A glutamate in one of the target's helices stands out at this site, because both chains of the starting antibody Fv converge on it. The target is a restriction system Mrr-like N-terminal domain-containing protein from Bacillota. All structures and outcomes here come from a computational model and remain unverified by measurement.

Target sequence: MGHKNYYFPEKNVLKEATIEAIKELGGTATTQQINTKVAELLKLSEEILTLEDESGIGTMYEYRMRWIRTELKGKILNPKRGIWVLPEDKE

Starting Fv: VH: EVKLVESGGGLVQPGGSLRLSCATSGFTKEIKRMAWVRQPPGKALEWLAFIRQFGSIVTTDYSASVKGRFTISRDNSQSILYLQMNTLRAEDSATYYCARNIVYATRKQYWGQGTLVTVSA VL: QVLMTQTPLSLPVSLGDQASISCRSSQSLLKNDGNNLLEWYLQKPGQSPKLLIYKATNRASGVPDRFSGSGSGTDFTLKISRVEAEDLGVYYCFQHYKGPYTFGGGTKLEIK

Numbering runs sequentially along each chain. Binder residues are marked heavy or light, and all others belong to the target. The glutamate, E24, forms a salt bridge with heavy R52 and hydrogen bonds with heavy Y104, light H96 and light Y101. Each variant is compared with the parent, the best design up to that point.

Bearing light K31L, the binder is predicted to bind with about the same strength. In CDR-L1, the lysine hydrogen-bonds to the backbone of target L25 and T28 and packs against L25 and Q33. Leucine keeps only the L25 contact, and heavy Y104 loses its bond to E24. These polar contacts seem to contribute little on balance. The parent stays.

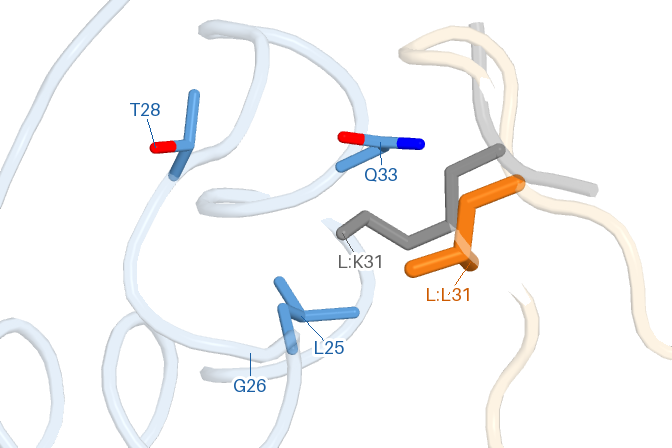
Light K31L beside target L25, G26, T28 and Q33, with the old side chain gray, the new one orange and target residues blue. Only one of the repeated predictions is pictured each time, with dashes for its possible hydrogen bonds; a bond that most other predictions lack is treated as absent in the text.

Heavy G55A greatly weakens the predicted interaction. The CDR-H2 glycine hydrogen-bonds through its backbone to target E16. With alanine, the model finds no reliable bound arrangement, so there are no contacts to explain the loss. The variant is dropped.

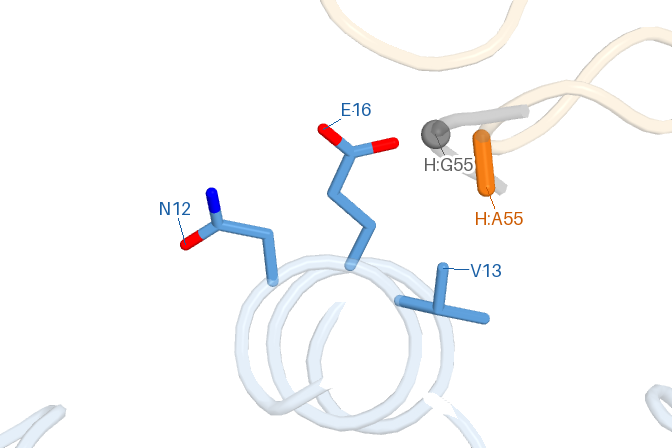
Heavy G55A with target N12, V13 and E16.

Given light L37V, predicted binding drops. This CDR-L1 leucine rests against target L25, whereas the shorter valine makes no lasting contact. Heavy T106 picks up G26, but heavy Y104 and light H96 lose their hydrogen bonds to E24. Leucine's reach probably helps seat this part of the interface, and it is retained.

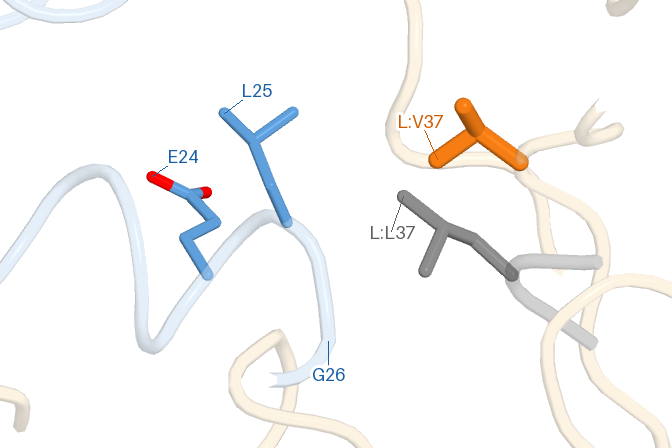
Light L37V with target E24, L25 and G26.

Following heavy I57W/A105V with light D33Q, the modelled complex is more stable. In CDR-H2, isoleucine touches only target V13. Tryptophan spreads across Y7, P9, V13, L42 and L44 and hydrogen-bonds to the L42 backbone, a good use of a broad ring with an NH donor. Heavy V105 gives CDR-H3 a contact with G26, while light Q33 packs on T28 as the aspartate did.

Elsewhere, heavy T59 settles against L42 and K43, heavy R107 trades E91 for E20 as a salt-bridge partner, and the bonds from heavy Y104 to E20 and light K31 to L25 disappear. The added nonpolar coverage is a plausible cause of the gain, though no single substitution can be credited. All three enter the parent.

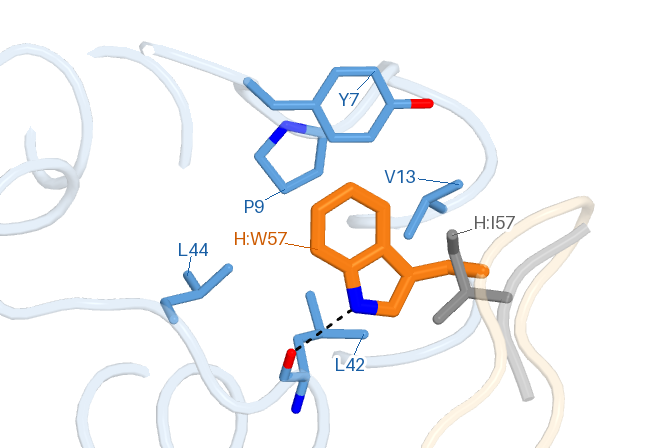
Heavy I57W with target Y7, P9, V13, L42 and L44.

The heavy S56D/T59I variant shows a loss of predicted affinity. Position 56 of CDR-H2 only grazes target V13 as either serine or aspartate. Isoleucine at 59 preserves the packing on L42 and K43 but lacks the hydroxyl that bonds to the L41 backbone. Heavy W57 also loses its bond to L42, although light Y101 gains one to E24. Weaker anchoring to the target backbone may be responsible, but the substitutions are not separated, and neither is kept.

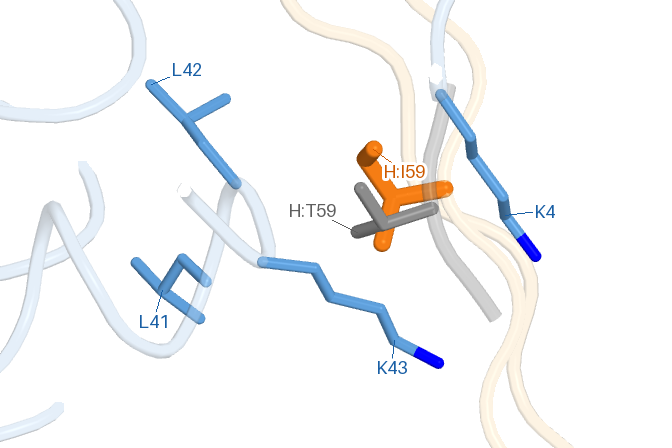
Heavy T59I with target K4, L41, L42 and K43.

With heavy F54I, the binder likely ranks far below the parent. The CDR-H2 phenylalanine lies against target V13, E16, A17, E20, L41 and L42. Isoleucine retains most of these but misses V13. The heavy W57 bond to L42, heavy T59 packing on K43 and heavy R107 bridge to E20 also go, despite new contacts at E24 and K37. The flat ring seems to fill this surface in a way that positions its neighbors, so phenylalanine stays.

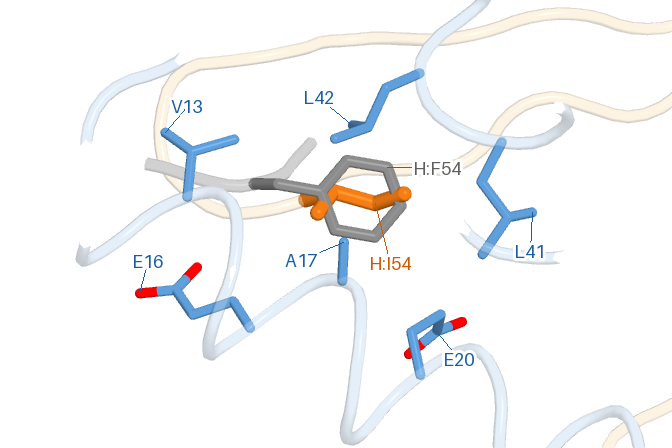
Heavy F54I with target V13, E16, A17, E20, L41 and L42.

Bearing light L37Y, the binder is expected to bind less strongly. Tyrosine gives up the packing on target L25 for a hydrogen bond to the E24 backbone. Light Q33 likewise swaps packing for a backbone bond at T28, while heavy V103 and V105 lose contact with E24 and G26. Both a smaller and a larger residue now forfeit L25, suggesting that leucine's fit is what matters. The parent is unchanged.

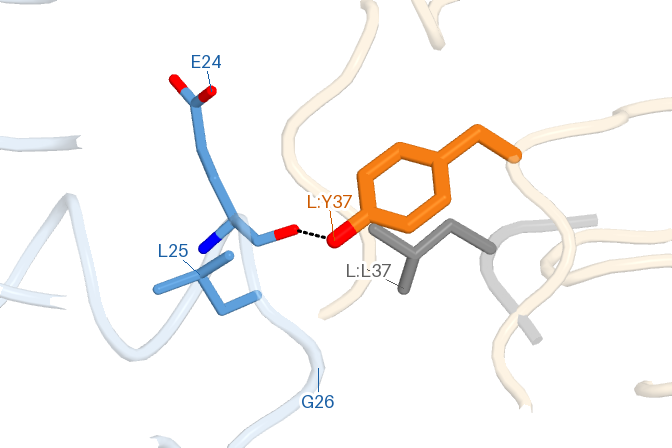
Light L37Y with target E24, L25 and G26.

Heavy R107K with light N35S/L37Y weakens the predicted interaction. In CDR-H3, arginine bridges to target E20 and D89 and packs on K23. Lysine bridges to E91 instead and remains near the like-charged K23. In CDR-L1, asparagine bonds to the L25 and T28 backbone and packs on G26, all of which the shorter serine loses. Tyrosine again trades L25 for the E24 backbone, and heavy V103 and Y104 lose their hold on E24. Light L37Y is already unfavorable alone, so the cost of the other two is uncertain. None is kept.

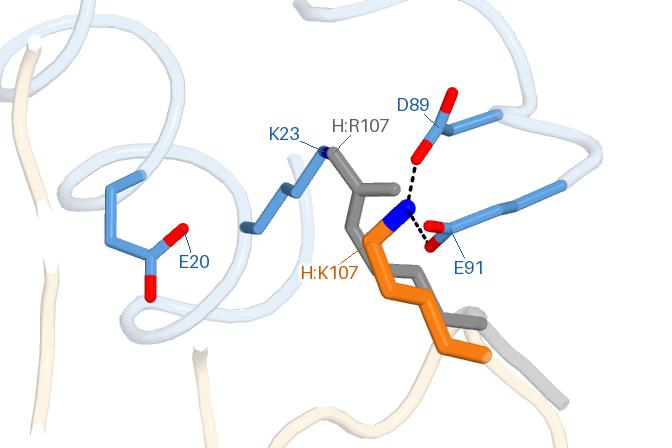
Heavy R107K with target E20, K23, D89 and E91.

Given heavy G55A/T106K, predicted binding rises. Alanine keeps glycine's backbone bond to target E16 and adds packing on N12 and V13. In CDR-H3, threonine only brushes D89, whereas lysine forms a salt bridge with E88, suiting this acidic loop. Heavy Y104 switches its hydrogen bond from E24 to E20, and heavy R107 lets go of E20 and K23.

Heavy G55A alone was strongly unfavorable in the starting design, so its effect appears to depend on context. The nearby heavy W57 or the accompanying lysine might make the difference, but neither is isolated. Both substitutions join the parent.

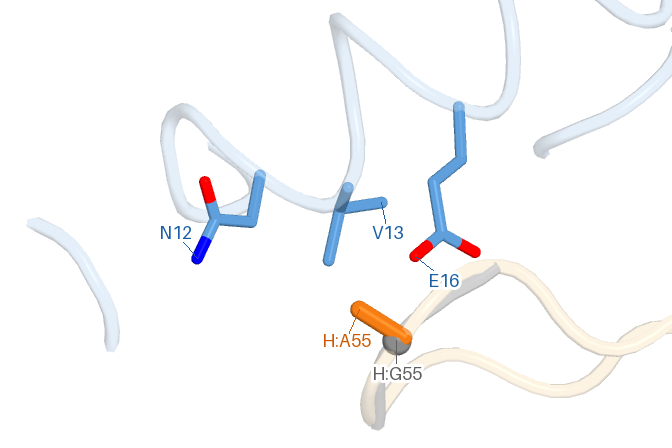
Heavy G55A with target N12, V13 and E16.

Following heavy A55L/W57F/V105W, the modelled complex is much less stable. In the parent, these positions cover target N12 and V13, the patch around P9, L42 and L44, and G26. The variant has no dependable bound structure, so its contacts cannot be read. Leucine and tryptophan may crowd places that suit small residues, and phenylalanine lacks the ring NH available to bond with L42. The cause is unresolved, and the variant is set aside.

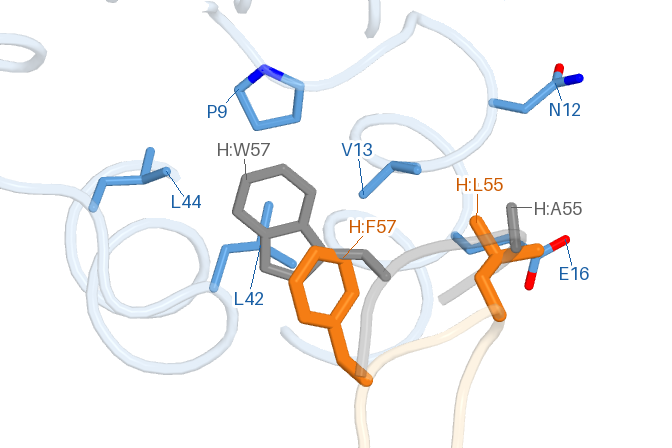
Heavy W57F and A55L with target P9, N12, V13, E16, L42 and L44.

The light K55F variant is about equal to the parent in predicted affinity. The CDR-L2 lysine packs on target G26 and bonds to its backbone, while phenylalanine only packs. Heavy K106 takes up a bond to that backbone, and heavy R100 and R107 gain bridges to E91 and D89. Against this, heavy V105 and light N35 lose packing on G26, and light Q33 loses T28. The exchanges seem to cancel, and lysine remains.

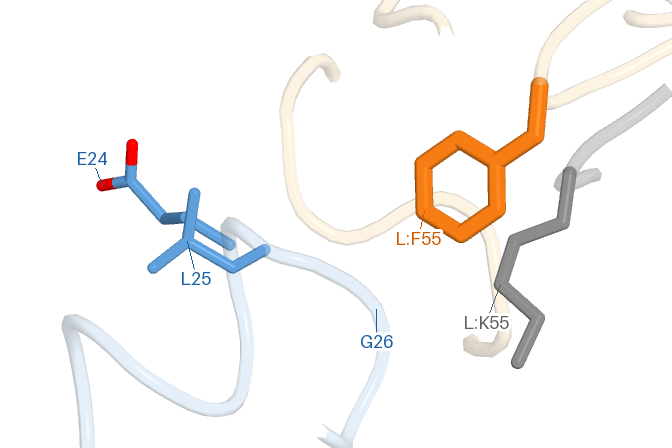
Light K55F with target E24, L25 and G26.

With heavy V103A and light N32R/Y101D, the binder likely ranks below the parent. Shortening the CDR-H3 valine removes its packing on target E24. In CDR-L1, arginine only skims target Q33, where asparagine packed. In CDR-L3, tyrosine lightly touches E24 and K37, but aspartate makes no stable contact and may be disfavored near the glutamate. Heavy R33 gains a bridge to E24 and heavy K106 packs on E88, yet heavy A55 loses N12 and V13. Reduced packing could explain the decline, though it cannot be assigned to one substitution. The parent stands.

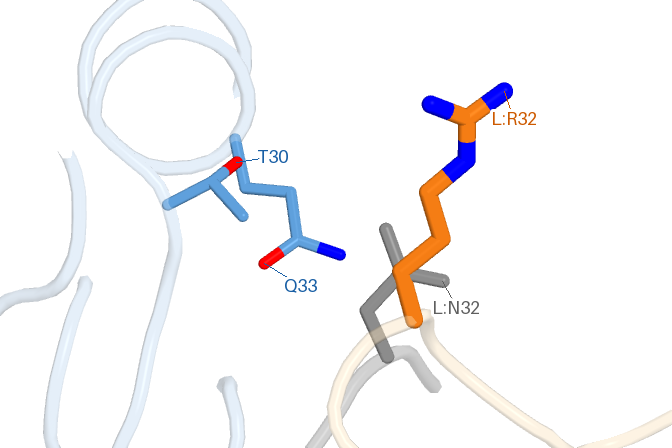
Light N32R with target T30 and Q33.

Bearing heavy Y104G, the binder is predicted to bind more strongly. The CDR-H3 tyrosine bonds to target E20 and packs on E20 and E24, while glycine hardly touches K23 and E24. The gains appear next door: heavy V105 forms a backbone-to-backbone hydrogen bond with K23, and heavy K106 packs on L86 and bonds to the P87 backbone. Removing the ring probably lets the loop sit closer, which outweighs the ring's own contacts. This variant becomes the parent.

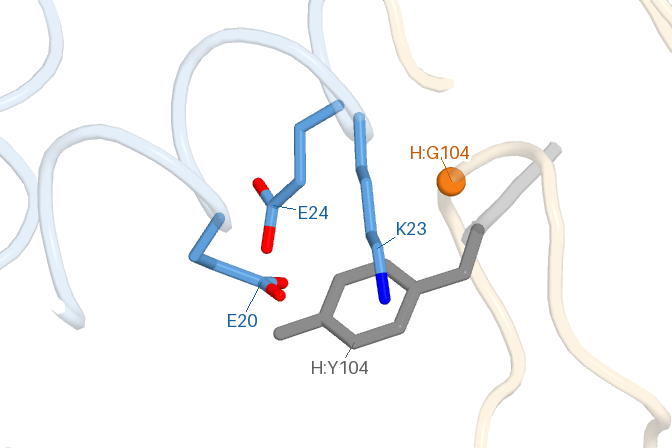
Heavy Y104G with target E20, K23 and E24.

Heavy G104A leaves the predicted interaction essentially unchanged. Where glycine only grazes target K23 and E24, the methyl group packs on K23, with no other contact changes. Small size, more than glycine's special flexibility, therefore seems to be what this position needs. Glycine is retained.

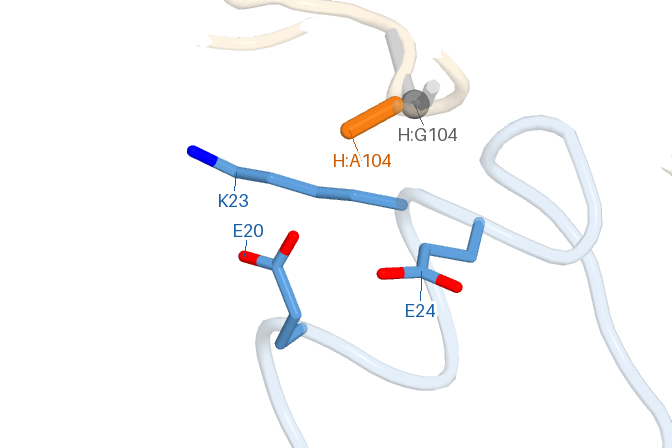
Heavy G104A with target E20, K23 and E24.

Given heavy T59E, predicted binding drops sharply. Glutamate still packs on target L42 and K43 and adds a salt bridge to K43, but loses threonine's bond to the L41 backbone. Heavy W57 loses its bond to L42 and heavy K106 releases L86 and P87, while light Y101 gains a bond to E24. The isoleucine-containing variant lost the same L41 and L42 bonds, suggesting that the short hydroxyl side chain secures CDR-H2 in a way that an extra charge pair cannot replace. Threonine stays.

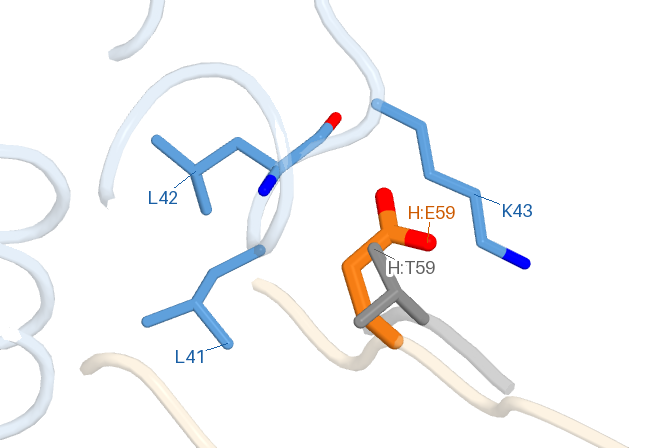
Heavy T59E with target L41, L42 and K43.

The best design overall carries heavy G55A/I57W/Y104G/A105V/T106K and light D33Q. It has a confidently modelled interface and is predicted to bind far better than the starting Fv.

Final Fv: VH: EVKLVESGGGLVQPGGSLRLSCATSGFTKEIKRMAWVRQPPGKALEWLAFIRQFASWVTTDYSASVKGRFTISRDNSQSILYLQMNTLRAEDSATYYCARNIVGVKRKQYWGQGTLVTVSA VL: QVLMTQTPLSLPVSLGDQASISCRSSQSLLKNQGNNLLEWYLQKPGQSPKLLIYKATNRASGVPDRFSGSGSGTDFTLKISRVEAEDLGVYYCFQHYKGPYTFGGGTKLEIK

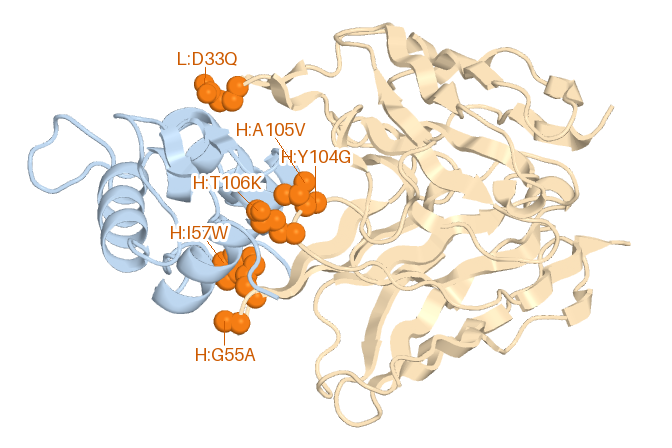
The final complex, with the target pale blue, the binder pale orange and side chains that differ from the start shown as orange spheres.

The predictions favor a binder that covers the target's nonpolar surface and hydrogen-bonds to the backbone beside it. In CDR-H2, that means phenylalanine at heavy 54 against V13, A17, L41 and L42, tryptophan at heavy 57 across P9, V13, L42 and L44, and threonine at heavy 59 to reach the L41 backbone. Alanine at heavy 55 fits only in the later context. CDR-H3 does best with glycine or alanine at heavy 104, flanked by valines against K23, E24 and G26, with lysine at heavy 106 reaching the L86 to D89 loop. The final model also pairs heavy R52 with E24, heavy R33 and R107 with E20, heavy K32 with E16 and heavy D61 with K43.

On the light chain, the predictions favor leucine at 37 against target L25, with light N35 bonding to the nearby backbone, while light 31 and 55 each tolerate a nonpolar replacement. They disfavor a bulky ring at heavy 104, losing the ring at heavy 54 or the hydroxyl at heavy 59, and resizing light L37. Enlarging heavy 55 and 105 while shrinking heavy 57 also fares poorly. A new salt bridge or hydrogen bond is expected to help only if the surrounding fit survives.